# Side-chain chemistry of a minibinder against glucosamine 6-phosphate N-acetyltransferase

This site on glucosamine 6-phosphate N-acetyltransferase from Trypanosoma brucei brucei mixes nonpolar and charged side chains across strands, loops and a helix. A binder must cover the nonpolar surface while leaving nearby polar groups a partner or access to water. The starting design is a helical minibinder of 67 residues.

Target sequence: MTDIVDLELRVLEESDLSSHLELLGHLTEAPPLSGVELANIADMRRRAGIVTKVFCHQPTGRIVGSASLMIQPKFTRGGRAVGHIEDVVVDPSYRGAGLGKALIMDLCEISRSKGCYKVILDSSEKSLPFYEKLGFRAHERQMRLDL

Starting binder sequence: MEEVEERLDDDEYLEELARRANRSQFRRLNPPEREAAFRYIREIAKGKDERDVLIRLVIYLARLRDR

Predicted starting complex, target first:
């Protein structure tokens, strides 16, 4: 089981974008993008308020863990917010080292500090035990329409 | 087992935990920040094994870097 030695948890940076896209390939289809395309997408995400935290392997610069957060302001519940976590992925060679737990815990604390009263995400059936150990519970169902 | 809690007086051990959590960030901490990190470890160690302490320390150091 790989240890977290030589890793750094931090916000995604422009120099990370290529390695980050490669990591996302373990989550879903992530074909190559040009450096200009990546920079434009990162800028749009920043403007939309999306926070992405990564684990960087410091000696190589490889991104080996990632998760994103969007905080949704709401009118209900006295104007408190909701945190939405997306794109949770850990390099298979680092599974079991606690990277996923650290990413989720970090984003939940960010959500709390920003006034969120809950954090929600979509979990695969296989990942359900992982999120339950972190205090999540199954609640509602995702409804999906492909366009 | 509460092994971390039994070693809280060992500054070399606390330093090693911080290096394992994030070597480069730990090297960049000034003396007050290093003391704050050790205080944090002591605060959170009760009832936790070394892995849980390490994960929390990773998050703590990440917050200092993101400033």

All structures and binding outcomes here are computed predictions, and none comes from an experiment. Each variant is made from, and compared with, the best design so far, called the baseline. Mutations are always in the binder.

## The face of helix 4

The first variant combines R56M and A62Q in binder helix 4, where R56 rests against target M105 and A62 against target L9. With these mutations, predicted binding weakens sharply. No reliable complex emerges. Glutamine may be too bulky beside target L9, but its effect cannot be separated from that of R56M.

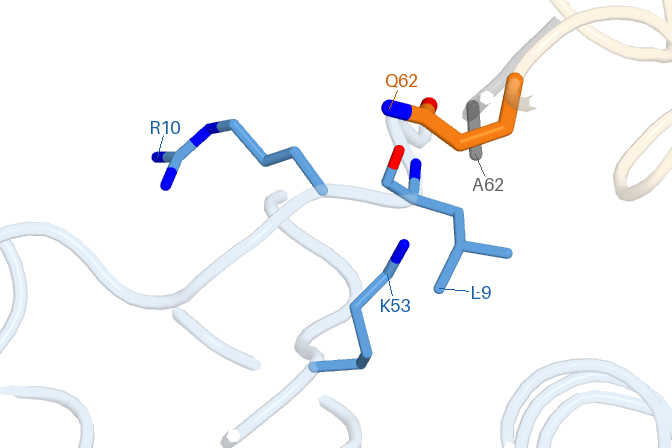
A62Q beside target L9, R10 and K53, with the old side chain gray, the new one orange and target residues blue. Throughout, dashed lines are the polar contacts of just the one model drawn; the description keeps to bonds found in a majority of the models.

I59V shortens a side chain that touches target A102, M105 and D106. In predicted binding, the I59V variant is improved, and it becomes the baseline. Valine keeps the same neighbors, and binder I55 now reaches target G98, although binder N22 loses its hydrogen bonds to the target and binder R63 its salt bridge. The smaller side chain may let the helix seat more comfortably.

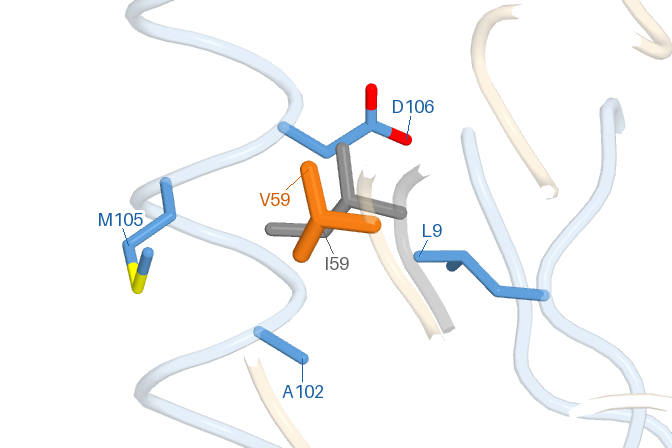
I59V with target L9, A102, M105 and D106.

The next variant carries L54I, R56P and V58A. Binder L54 grazes target I4, R56 lies against target M105 near K101, and V58 contacts target L9 and F55. This variant's modelled grip is far looser than before, with no dependable placement on the target. Proline probably disrupts the helix, and alanine may give up useful packing, but neither is tested alone here.

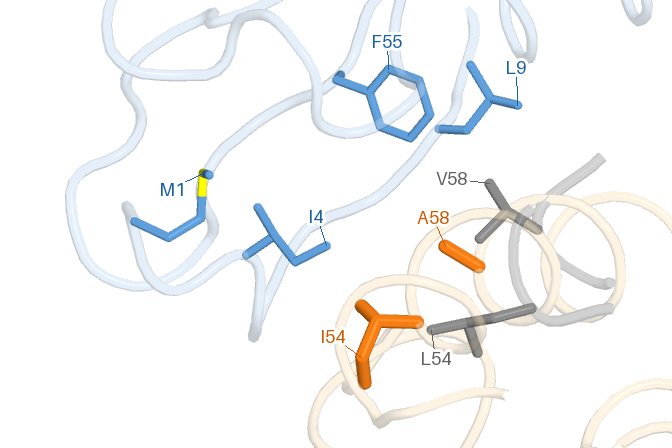
V58A and L54I with target M1, I4, L9 and F55.

## The rim and outer surface

S24R and R51K come together. Binder S24, in helix 2, hydrogen-bonds to target Q58, while R51, in helix 4, touches target M1 and A97 and bonds to the backbone of target G96. Against the baseline, computed binding is judged slightly better, and both mutations are kept. R24 leans on target Q58, while K51 has no persistent partner. These contacts do not explain the small gain.

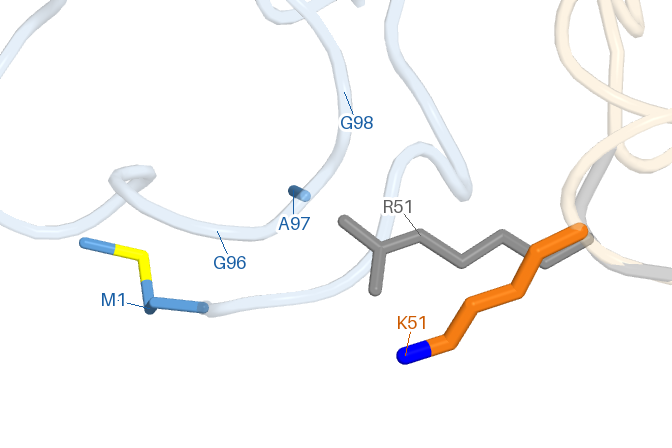
R51K with target M1, G96, A97 and G98.

D11E in helix 1 and A36G in helix 3 replace residues with no lasting target contact. The prediction for this pair is essentially no change, and the baseline stands. The new residues also stay clear of the target, which probably accounts for the tolerance, although some packing against target M105 and E109 is lost elsewhere.

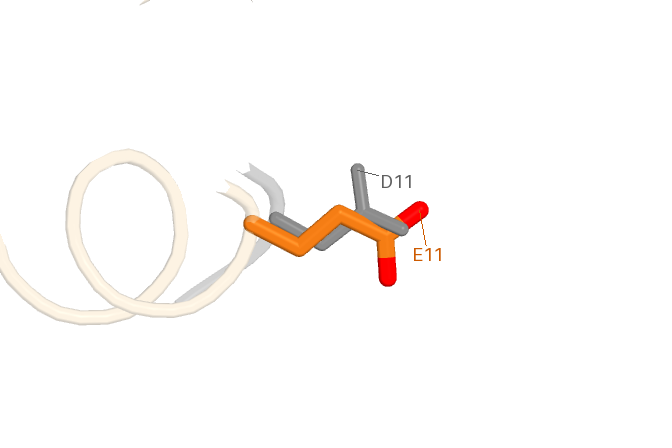
D11E, with no target residue near enough to show.

## The early turns of helix 4

I55V and R56D alter adjacent residues: I55 sits against target G98, K101 and A102, and R56 against target M105. With this pair, predicted binding weakens greatly. V55 keeps the same partners, but D56 only brushes target K101 and M105, and the salt bridge from binder D52 to target K101 disappears. The short, acidic aspartate is the likelier cause, since it cannot cover methionine as arginine's long chain does.

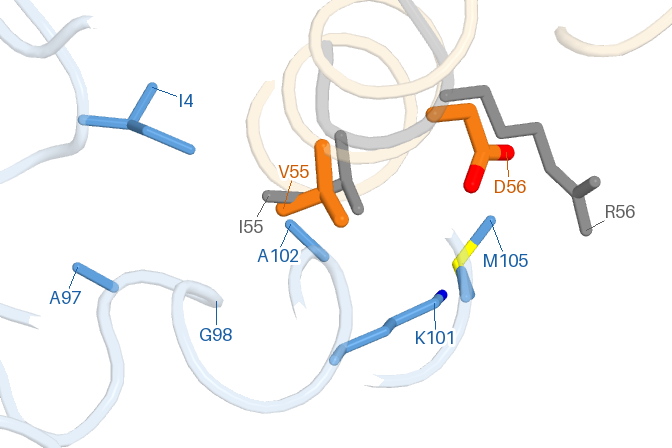
I55V and R56D with target I4, A97, G98, K101, A102 and M105.

Another variant joins I55V with D52E and L57I. In the baseline, D52 pairs with target K101, I55 contacts target G98, K101 and A102, and L57 has no regular partner. In modelled binding this variant is improved, and all three mutations carry forward.

The binder shifts position. V55 now meets target I4, A97 and L99, E52 just reaches target A97, and I57 stays out of contact. Binder V58 leaves target L9, and binder V59 leaves target A102 and M105. Meanwhile, backbone hydrogen bonds form from binder R20 to target D6, and from binder A21 to target D6 and L7. Satisfying these backbone groups plausibly outweighs the lost packing, though no single mutation can take the credit.

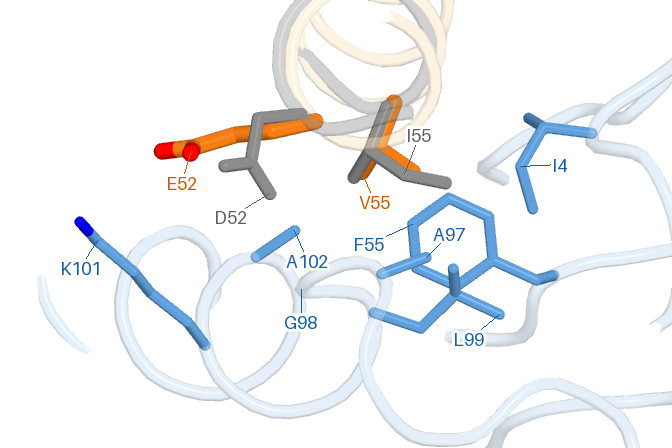
I55V and D52E, with the old binder overlaid on the new pose, beside target I4, F55, A97, G98, L99, K101 and A102.

## The loop before helix 2 and the helix 3 scaffold

N22S, R24A and K51E are tested together. Binder N22, in the loop, hydrogen-bonds to target Q58, R24 rests on that same residue, and K51 now touches target I4 and A97. The variant's predicted grip is about as tight as before, so the baseline is retained.

The binder moves again. S22 bonds to the backbone of target L7, A24 still touches target Q58, and E51 meets target M1. The backbone bonds of binder R20 and A21 give way to backbone pairing between binder R23 and target V5, suggesting a roughly even exchange.

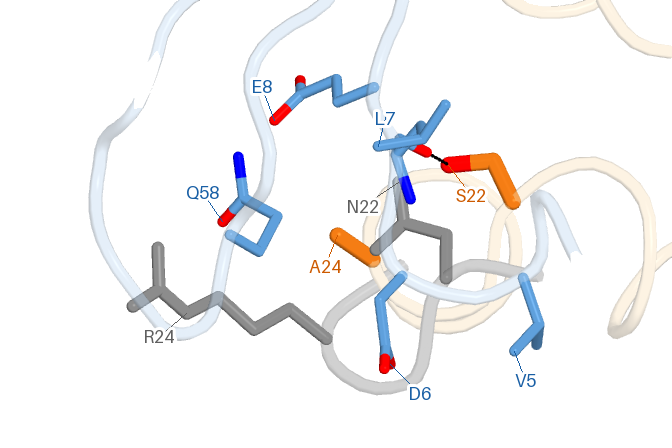
N22S and R24A with target V5, D6, L7, E8 and Q58.

E33Q and F38I change helix 3 residues that do not consistently touch the target. Compared with the baseline, computed binding is judged better, and both are adopted. Neither new residue joins the interface. Binder R20 gains packing against target V5, and binder N22 loses its bond to target Q58. An indirect effect on the helical bundle is possible, but the contacts leave the gain unexplained.

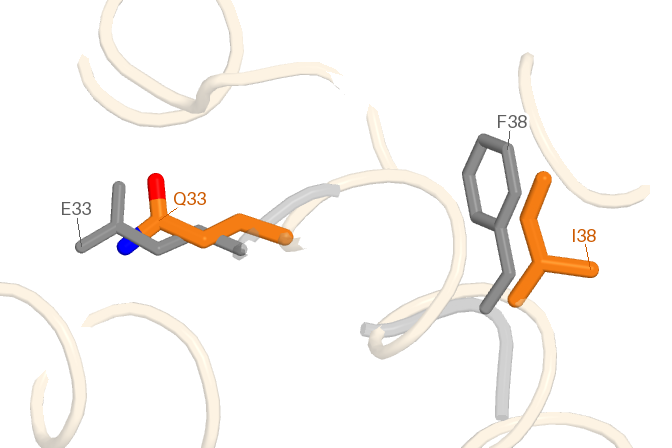
E33Q and F38I, with no target residue close enough to appear.

## Contacts along the target's N-terminal segment

V58A trims a helix 4 residue that now lies against target L7, E8 and F55. The binding prediction for V58A is a loss. Alanine retains only target L7, and binder V55 loses contact with target I4. Hydrogen bonds from binder N22 and K51 to the target backbone also disappear, although binder R20 gains a salt bridge to target D3. Valine's branched side chain probably fills space that alanine cannot, steadying the surrounding interface.

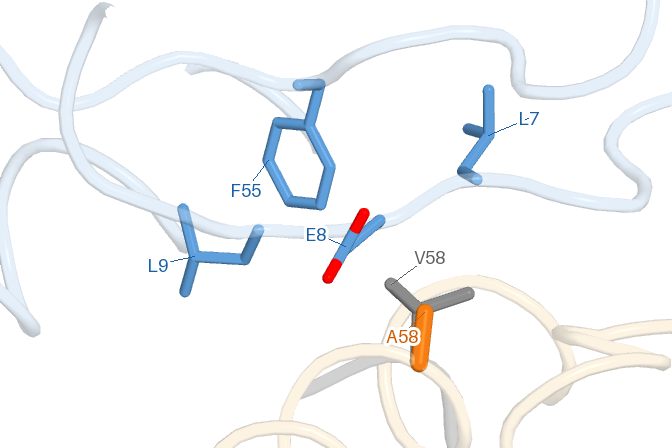
V58A with target L7, E8, L9 and F55.

R23F replaces a helix 2 arginine that engages target D6 through packing, a salt bridge and a hydrogen bond from its own backbone. With R23F, binding is expected to weaken. Of these interactions, phenylalanine keeps only the backbone bond. The likely cost is charge pairing, which a neutral ring cannot offer an aspartate.

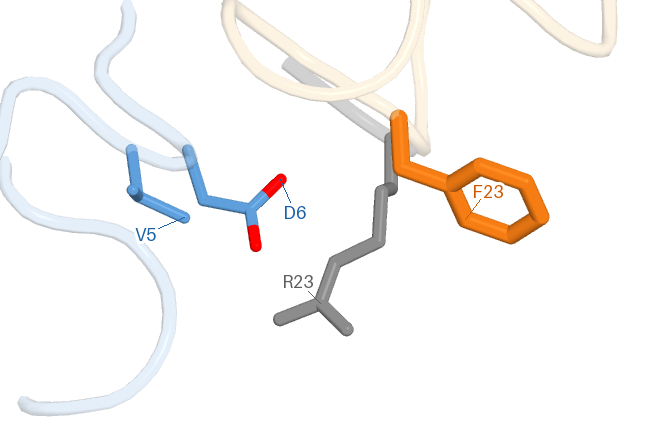
R23F with target V5 and D6.

N22L changes the loop asparagine, which in this baseline hydrogen-bonds to the backbone of target L7. In predicted binding, the N22L variant is severely impaired, and no trustworthy bound arrangement is found. Leucine is similar in size but has no side-chain donor or acceptor. Serine, which bonds to target L7, is tolerated in the earlier combination, so hydrogen bonding appears to be what this position needs.

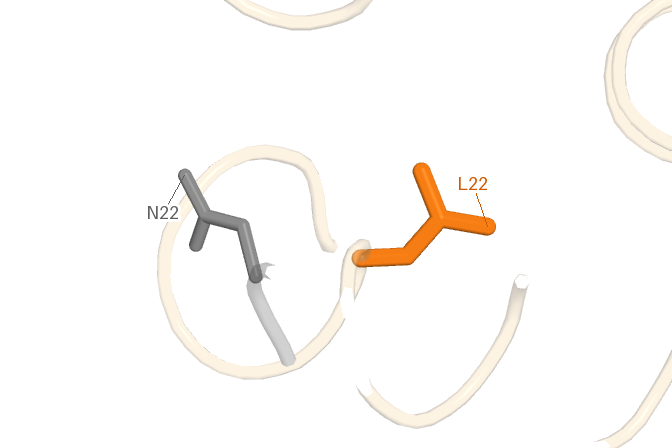
N22L, with the old binder overlaid on the new pose and no target residue near enough to show.

## Helix 3 and its neighboring helices

Y40F in helix 3 and K46E in the following loop alter residues without stable target contacts. This variant's computed grip is much looser than before, and its position on the target is uncertain. Direct contacts offer no explanation. Removing the hydroxyl or reversing the charge might disturb the binder's own fold.

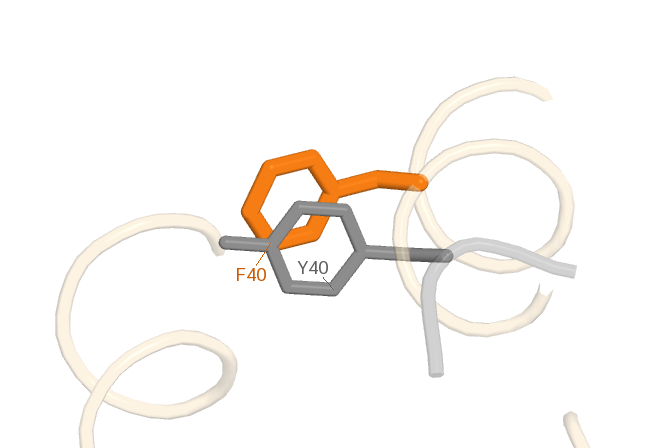
Y40F, with no target residue within drawing range.

R23K, R24K and V59F span helices 2 and 4. Binder R23 pairs with target D6, R24 touches target Q58, and V59 rests on target L9. Against the baseline, predicted binding is judged far worse, and no credible complex results. Both lysines preserve charge, so crowding by phenylalanine is a reasonable suspect. That would agree with the benefit of I59V, but V59F is not isolated.

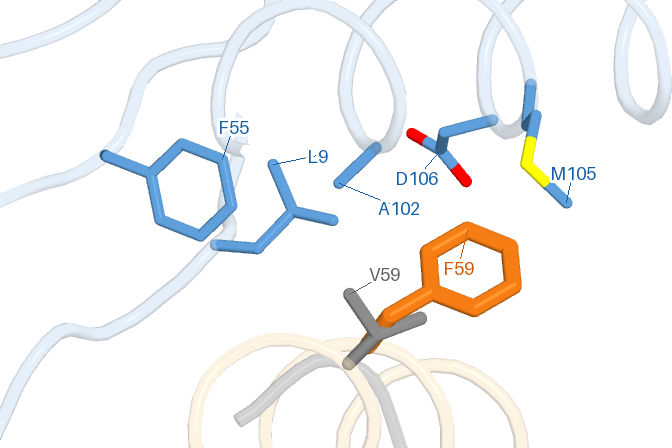
V59F with target L9, F55, A102, M105 and D106.

## The assembled interface

The best design is the baseline established by E33Q and F38I, which also carries S24R, R51K, D52E, I55V, L57I and I59V. It is predicted to bind far better than the starting design, and its interface is modelled with confidence.

Final binder sequence: MEEVEERLDDDEYLEELARRANRRQFRRLNPPQREAAIRYIREIAKGKDEKEVLVRIVVYLARLRDR

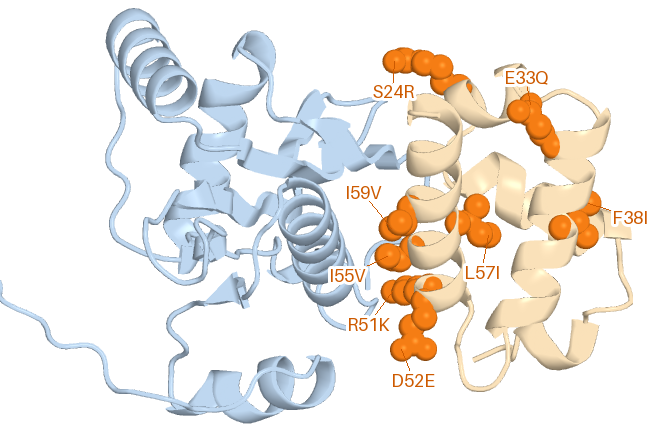
The final complex, with the target pale blue, the binder pale orange and side chains that differ from the start as orange spheres.

The predictions favor a binder that combines polar recognition of the target's N-terminal segment with compact nonpolar packing. On the polar side, the backbone of binder residues 20 and 21 pairs with target D6 and L7. Binder position 22 suits a small hydrogen-bonding side chain, and position 23 an arginine facing target D6. The nonpolar replacements tried at these two positions both weaken predicted binding.

On helix 4, the favored design has valines at binder positions 55, 58 and 59 and alanine at 62, together covering target I4, L7, L9, F55, A97 and L99. Size matters in both directions: valine outperforms alanine at 58 and, in the earlier pose, isoleucine at 59. Binder K51 and R65 flank this face, bonding to the backbone of target T2 and pairing with target E8, respectively.

More tentatively, because the evidence comes from combined mutations, the predictions favor keeping binder R56, Y40 and K46, and avoiding proline within helix 4 or bulky side chains at binder positions 59 and 62.